Designing a minibinder for the major tropism determinant N-terminal domain-containing protein

The binder covers a surface built from strands, loops and a short helical stretch of its target, the major tropism determinant N-terminal domain-containing protein. Tyrosines, leucines and isoleucines line much of this surface, alongside polar side chains and exposed backbone. The binder, 72 residues long, meets it mainly through its first and fourth helices.

Target sequence: MAQIIQHRRDTKANWEQYDPVLAAGEVAVQTDTYQIKVGDGVKKWSELPFVSFGLLDNPEGYFETLSITGVVYDANNMPTEITFSNGSKALYTYDAATGLLTETDYTKEDGTTVFYKVQYTYDTNNLLTSVTRSYV

Starting binder sequence: QKQRAINAFASHLMVAGVDPEESEEFAKELAKASPEERRRLFRRFMRSKDLSRRTRELLRLAFRAFMEALDQ

In silico complex, binder last:
């Protein structure tokens, strides 16, 4: 017989009603939305954020939550590298002839492994016409 | 060159979600303005936009780079 281990779980309404302090490392599942919180032993359920898989599902939104801790510029004084508070980086590529920003590469927390790219195209008037997102 | 700097700055505005034609027009306006007016124009422009704090930080970096490029 297979063993089944279920984490503490309830509906949103019940979590909001009871609003308990979750123990440090306690996983709490919101069953009606399939969302998860992890306790810190101090905050009530309502004071904790949902666990975000934003790096996997919404990398750009995830990076919006981080602070900028460093910038590197190229010889033309244009920023080429933005370092975020978690060690991840945004790497900017400019077209040599036009100067237009053509690509932003995002790295994992090691600051070197690119996993996500945003590529930009422009019309003959240098106006943005497309944004293409891809995982590496 | 000055045109490449205009394009680079305008593209950062466009990527941040500013209308492409408005982005190019503003970058050209900054390039034509005196150095003294550029910071005032940029601050006024940024106040008119509903942008996240992080996007504002990135655009300030791009603006500084643009101003430095225009001084060359």
């Amino acid at each position: 017989m297979a063993q089944i281990i279920q984490h503490r779980r309830d509906t949103k309404a019940n979590w909001e009603q009871y609003d308990p302090v979750l123990a440090a490392g306690e996983v709490a599942v919101q069953t009606d939305t399939y969302q998860i919180k992890v306790g810190d032993g101090v905050k009530k359920w309502s004071e904790l954020p949902f666990v975000s898989f934003g790096l996997l599902d919404n990398p750009e939104g995830y990076f919006e939550t981080l602070s900028i801790t460093g910038v590197v510029y190229d010889a033309n004084n244009m920023p080429t590298e933005i370092t975020f508070s978690n060690g991840s980086k945004a790497l900017y590529t400019y077209d040599a002839a036009t100067g237009l920003l053509t690509e932003t590469d995002y790295t994992k927390e090691d600051g070197t492994t690119v996993f996500y790219k945003v590529q930009y195209t422009y019309d003959t008037n240098n106006l943005l016409t497309s944004v293409t997102r891809s995982y590496v | 060159q000055k045109q490449r700097a205009i394009n680079a700055f305008a593209s950062h505005l466009m990527v941040a979600g500013v209308d492409p034609e408005e982005s190019e027009e503003f970058a050209k306006e900054l390039a034509k303005a005196s150095p003294e007016e550029r910071r005032r124009l940029f601050r006024r422009f940024m106040r008119s936009k509903d942008l996240s704090r992080r996007t504002r930080e990135l655009l300030r970096l791009a603006f500084r780079a643009f101003m430095e490029a225009l001084d060359q």

All structures and binding effects described here are computed predictions, not measurements. Each candidate makes one replacement in the incumbent, the best design so far, and is compared with it.

The first candidate is R64F, in the binder's fourth helix, where R64 has no steady contact with the target. R64F is expected to weaken binding greatly, and the variant cannot be placed reliably on the target. The contacts do not explain this, though a rigid aromatic ring may fit poorly where a flexible, charged chain sat.

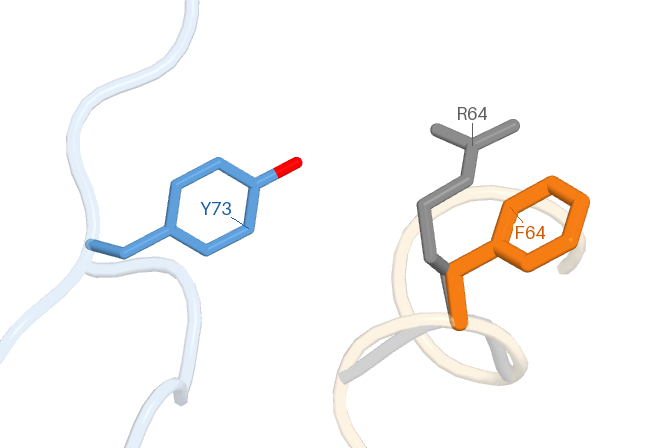
R64F near target Y73, with the old side chain in gray, the new one in orange and the target's residues in blue. Dashes in these pictures mark polar contacts in a single prediction; the discussion ignores those that don't recur across predictions.

R4E changes a residue in the first helix that hydrogen-bonds to the backbone of target A96 and lies against A97, T98 and G99. With R4E in place, predicted binding is far weaker than for the incumbent, and no dependable binding position emerges. Glutamate cannot donate a hydrogen bond to a backbone carbonyl, and its negative charge probably suits this loop poorly.

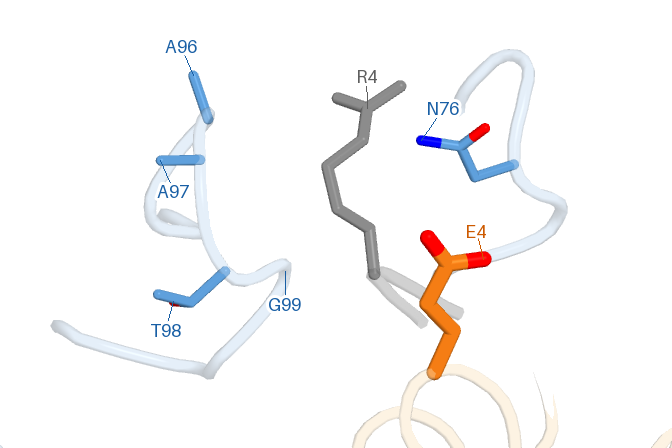
R4E with target N76 and A96 through G99.

A65V enlarges an alanine of the fourth helix that rests on target M78. When introduced into this binder, A65V severely impairs modelled binding, leaving the placement uncertain. The likely reason is that the helix passes too close to the target to admit a branched side chain. Valine also favors helices less than alanine does.

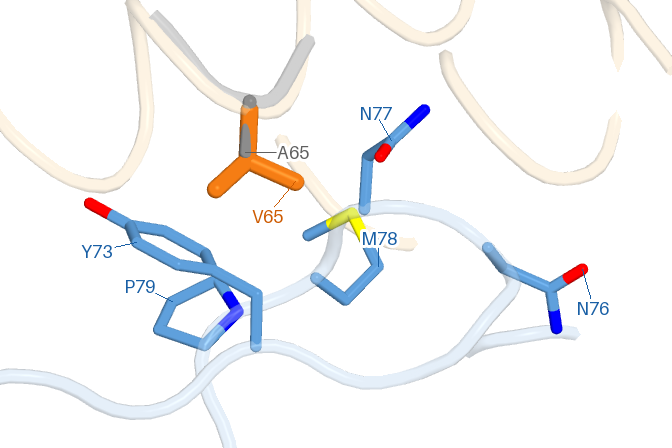
A65V with target Y73, N76, N77, M78 and P79.

S11D alters a serine in the first helix that nestles against target L100, L101 and Y122 and hydrogen-bonds to the L101 backbone. S11D may render the binder far less potent than the incumbent, according to the prediction, which finds no convincing arrangement for the complex. Aspartate is larger than serine and would bring a charge into what appears to be a tight, largely nonpolar site.

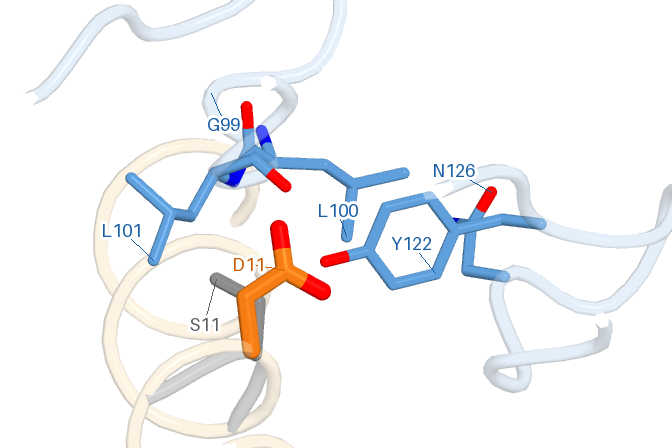
S11D among target G99, L100, L101, Y122 and N126.

V15L lies one helical turn further on, where valine touches target L101 and Y120. It seems from the prediction that the V15L variant binds much less strongly than the incumbent. Leucine touches the same residues, while the distant hydrogen bond from binder T55 to target E64 disappears. The longer side chain may disturb the seating of the binder, but the contacts do not establish a cause.

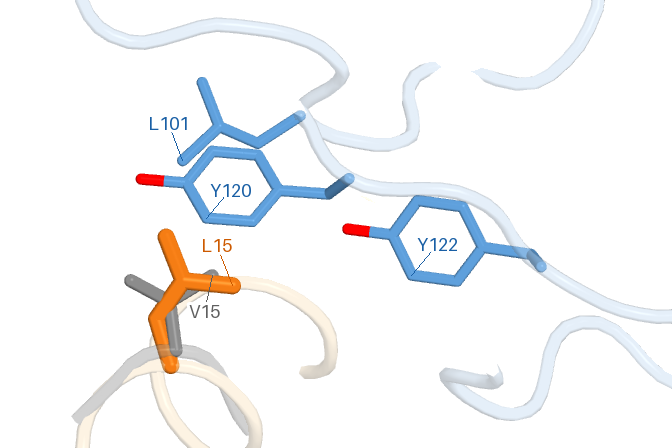
V15L with target L101, Y120 and Y122.

E68K reverses a charge near the end of the fourth helix, where glutamate lies against target N77. If the binder is edited by E68K, it is predicted to bind more strongly, and this candidate becomes the incumbent. Lysine keeps the contact with N77, and the bond from binder T55 to target E64 is lost here too, so that bond appears dispensable. No new contact explains the gain. A positive charge may suit a target rich in acidic residues.

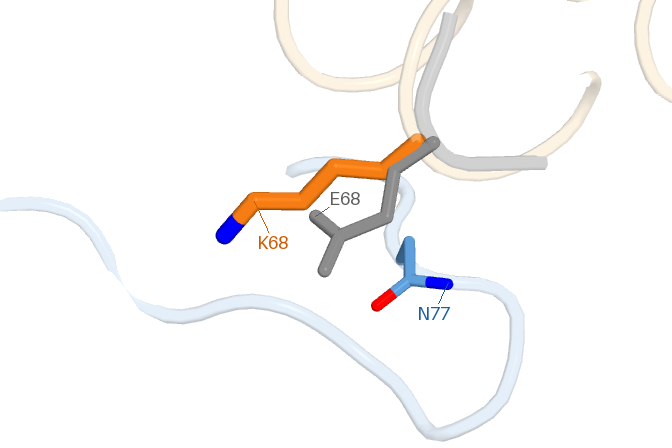
E68K beside target N77.

L61Q puts a polar side chain in the middle of the fourth helix, where leucine packs against target V71. L61Q is expected to weaken binding sharply. Glutamine only grazes target Y73, and the binder shifts: its S11 leaves target L100 and L101 for Y94 and the G99 backbone. A nonpolar contact at position 61 thus seems to help hold both helices in place.

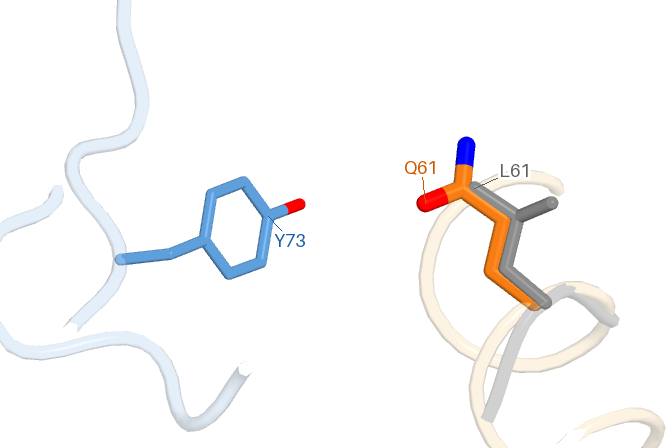
L61Q near target Y73.

R54L acts near the start of the fourth helix, where arginine touches target E64 and I68 and hydrogen-bonds to the L66 backbone. With R54L in place, predicted binding is stronger than for the incumbent, and the replacement is carried forward with E68K. Leucine keeps E64 and I68 and also reaches target F63 and F84. The neighboring binder R53 now bonds to the backbone of E64 and L66, although binder E57 and A65 lose contact with target I68 and Y73, respectively. The gain probably comes from covering an aromatic patch while another arginine takes over the backbone bonding.

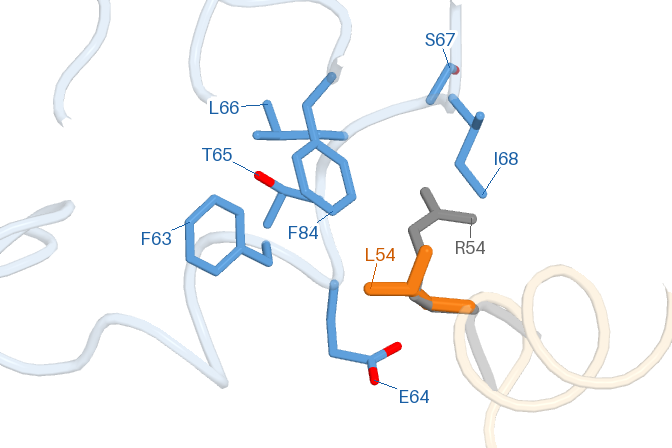
R54L with target F63, E64, L66, I68 and F84.

Q1S shortens the binder's first residue, which makes no lasting contact with the target. When introduced, Q1S has essentially no effect on predicted binding, and the incumbent stands. Serine is equally detached, so the interface probably has little use for this side chain.

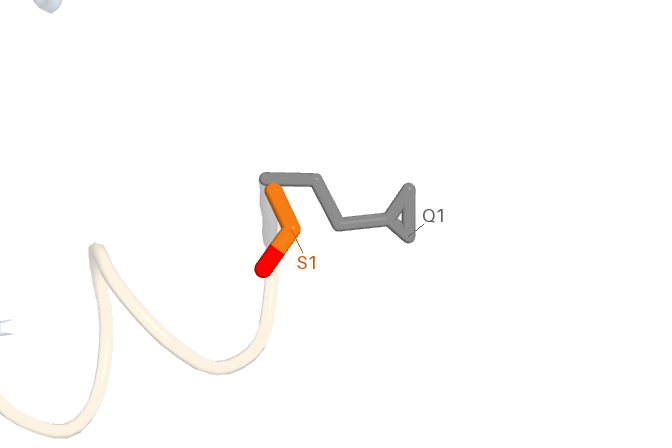
Q1S, with no target residue close enough to be drawn.

R4K returns to the arginine that bonds to the backbone of target A96 and lies along A97 through G99. R4K may leave the binder about as potent as the incumbent in the prediction, and it is not adopted. Lysine preserves all these contacts, while binder L61 gains target I68 and binder A65 regains Y73. Taken with R4E, this suggests that the loop needs a long, positively charged hydrogen-bond donor, and that either basic residue serves.

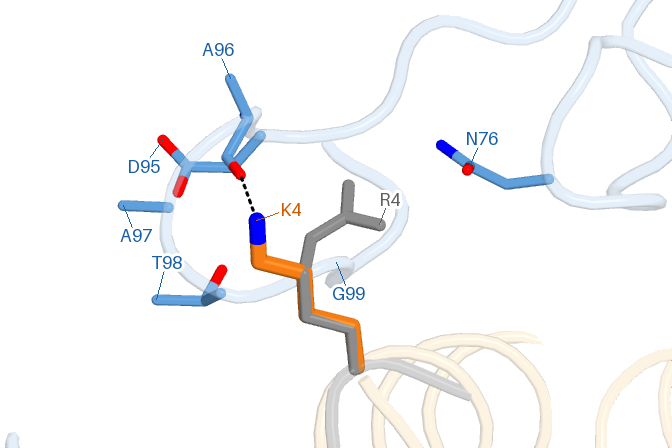
R4K with target N76 and D95 through G99.

M14Q replaces a methionine of the first helix that rests on target Y122, L127 and L128. It seems that the M14Q variant has about the same predicted affinity as the incumbent, which remains. Glutamine gives up Y122 and L127 but still touches L128 and hydrogen-bonds to the backbone of N126 and L128. Binder H12 also picks up target L101. The new polar bonds plausibly offset the lost packing.

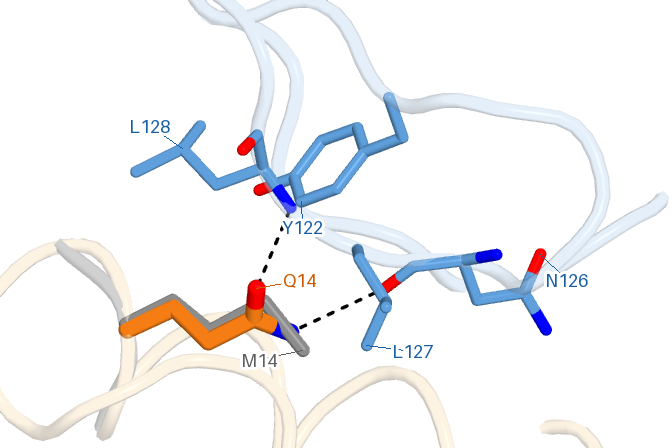
M14Q with target Y122, N126, L127 and L128.

A69N sits at the end of the fourth helix, where alanine only brushes target N76. If the binder is edited by A69N, it is predicted to bind about as strongly, so alanine stays. Asparagine forms a hydrogen bond to the N76 backbone. At the rim of an interface, such a bond may be worth little more than the bonds to water that it displaces.

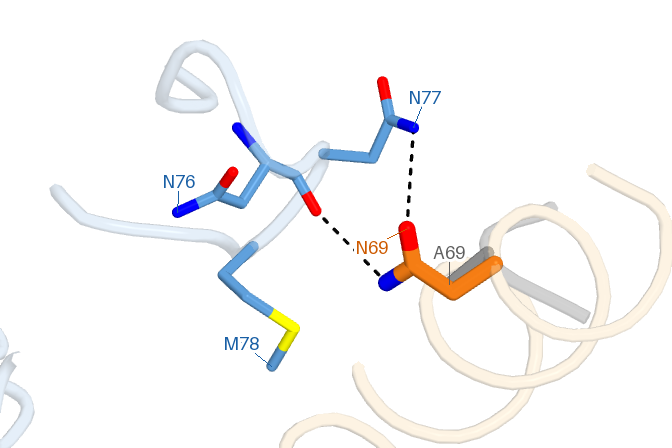
A69N with target N76, N77 and M78.

S11M offers a long, nonpolar side chain in place of the serine that bonds to the target L101 backbone amid L100, L101 and Y122. S11M is expected to weaken binding greatly, and the model settles on no reliable complex. Because uncharged methionine fares like aspartate, charge alone cannot explain the site's preference. Crowding and the loss of the hydroxyl are the likelier shared causes.

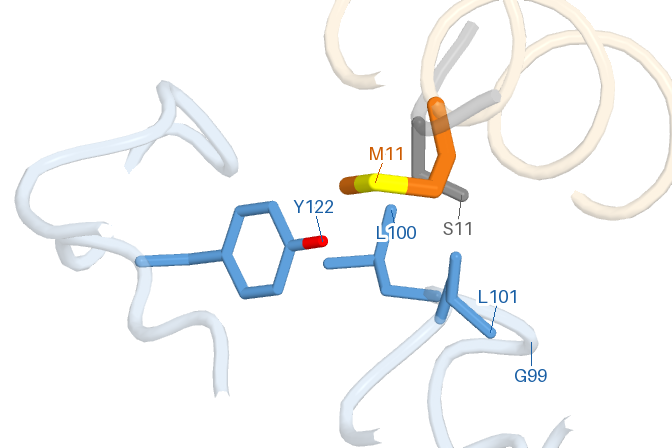
S11M among target G99, L100, L101 and Y122.

H12K changes the adjacent histidine, which touches target Y92 and hydrogen-bonds to Y94. With H12K in place, predicted binding is about the same as for the incumbent, and histidine is retained. Lysine keeps the bond to Y94 and lies against Y94 and L101 instead of Y92. Elsewhere, binder A8 loses target Y94 and binder E57 regains I68. The ring seems unnecessary when another side chain can both pack and bond here.

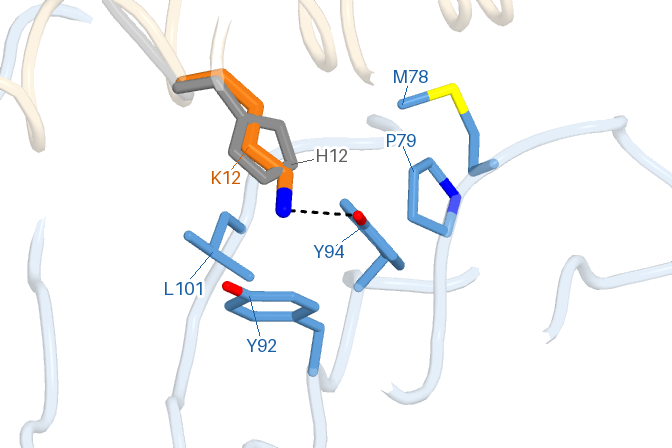
H12K with target M78, P79, Y92, Y94 and L101.

N7D swaps an amide for a carboxylate in the first helix, where asparagine hydrogen-bonds to the backbone of target T98 and touches L100. When introduced, N7D impairs predicted binding, and it is set aside. Aspartate bonds to target N126 instead. The helix's contacts rearrange, with binder A8 trading target M78 and Y94 for G99, and binder S11 losing its packing on L101. Although the two side chains are nearly alike in shape, aspartate lacks the donor group that probably ties the helix to T98.

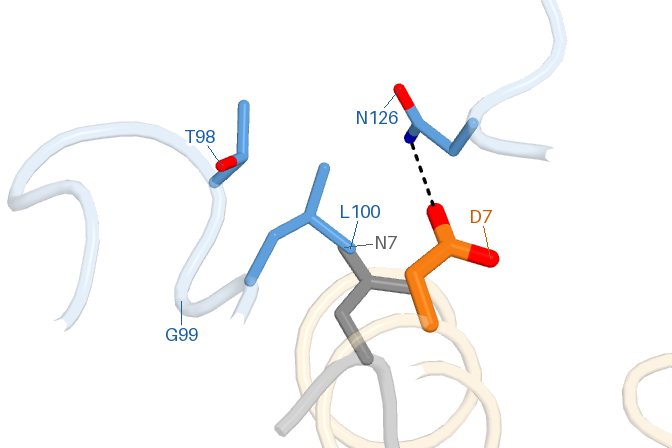
N7D with target T98, G99, L100 and N126.

S11I places a branched, nonpolar residue where serine meets target L100, L101 and Y122 and bonds to the L101 backbone. S11I may render the binder far less potent than the incumbent, the prediction suggests, and where it would sit is unclear. Aspartate, methionine and isoleucine all exceed serine in size and lack its hydroxyl, so these candidates cannot tell which difference matters more.

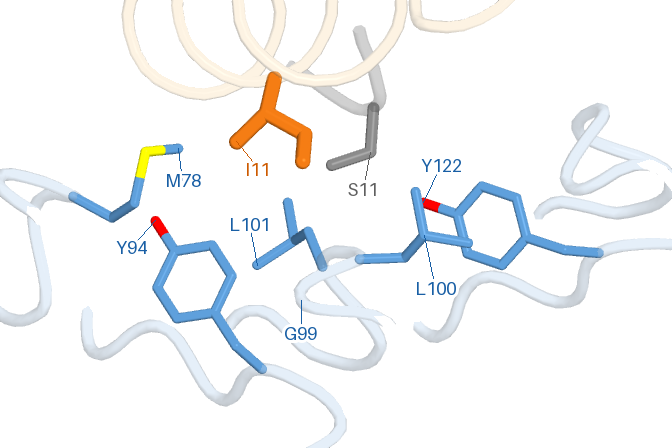
S11I among target M78, Y94, G99, L100, L101 and Y122.

E21D shortens an acidic residue in the second helix that scarcely reaches target L127. It seems that the E21D variant matches the incumbent in predicted affinity, and it is not kept. Aspartate makes the same glancing contact with the same charge, so the target probably sees little difference.

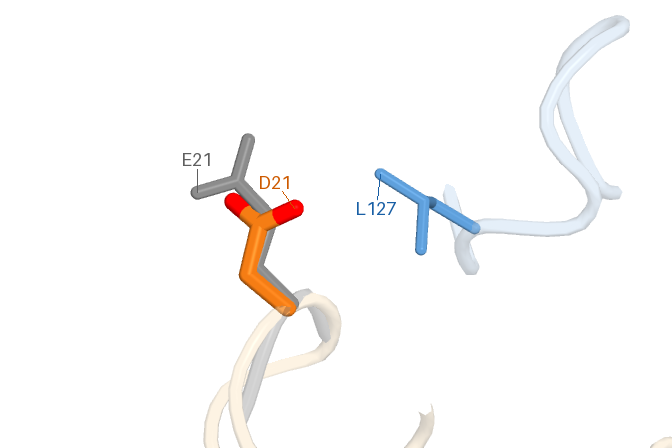
E21D near target L127.

E24K reverses a charge in the same helix, where glutamate lies against target L127. If the binder is edited by E24K, it is predicted to bind about as strongly, and the incumbent is unchanged. Lysine keeps L127 and adds a hydrogen bond to the backbone of target N125. As with A69N, a peripheral bond seems to add little, and positive charge evidently does not help everywhere.

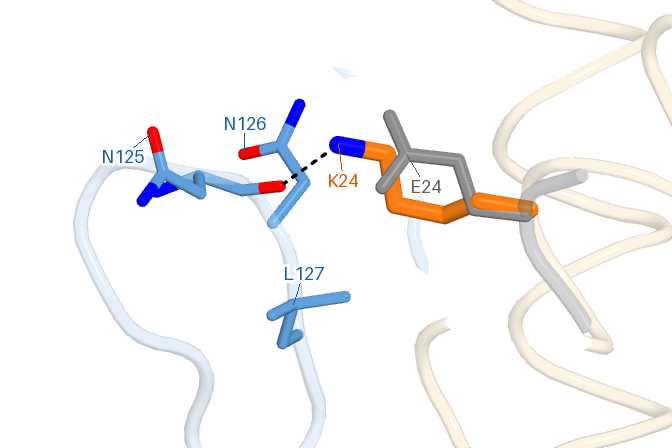
E24K with target N125, N126 and L127.

The best design overall is R54L+E68K, which is predicted to bind far better than the starting design, with a confidently modelled interface.

Final binder sequence: QKQRAINAFASHLMVAGVDPEESEEFAKELAKASPEERRRLFRRFMRSKDLSRLTRELLRLAFRAFMKALDQ

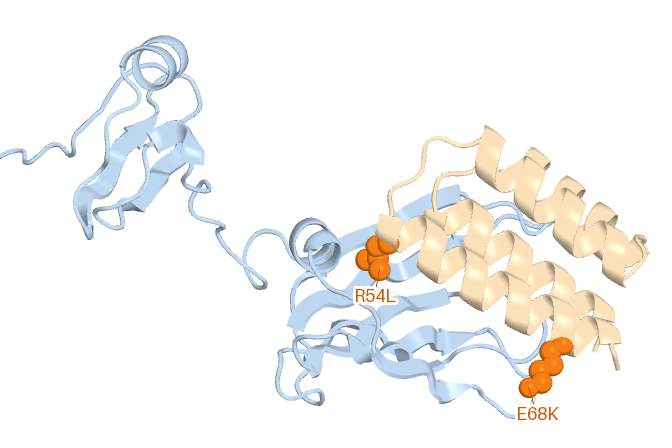
The final complex, with the target in pale blue, the binder in pale orange and the side chains that differ from the start as orange spheres.

For this target, the predictions favor a first helix that fits closely and bonds to exposed backbone. Binder position 4 prefers arginine or lysine at the target's A96 to G99 loop, position 7 asparagine at T98, and position 11 serine at L101. Valine suits position 15, against target L101 and Y120. Position 12 accepts histidine or lysine at target Y94, and position 14 accepts methionine or glutamine near L128.

Along the fourth helix, the predictions favor nonpolar packing: leucine at binder position 54 against target F63, I68 and F84, leucine at 61 against V71, and a small alanine at 65 against M78. Binder R53 and L58 also contact the target, but their preferences are untested. Lysine is preferred to glutamate at position 68, and arginine to phenylalanine at 64.

The changes to avoid, on these predictions, are acidic residues at binder positions 4, 7 and 11, larger side chains at 11, 15 and 65, and a polar one at 61. The peripheral positions 1, 21, 24 and 69 tolerate the replacements tried, but extra hydrogen bonds at the rim bring no predicted gain.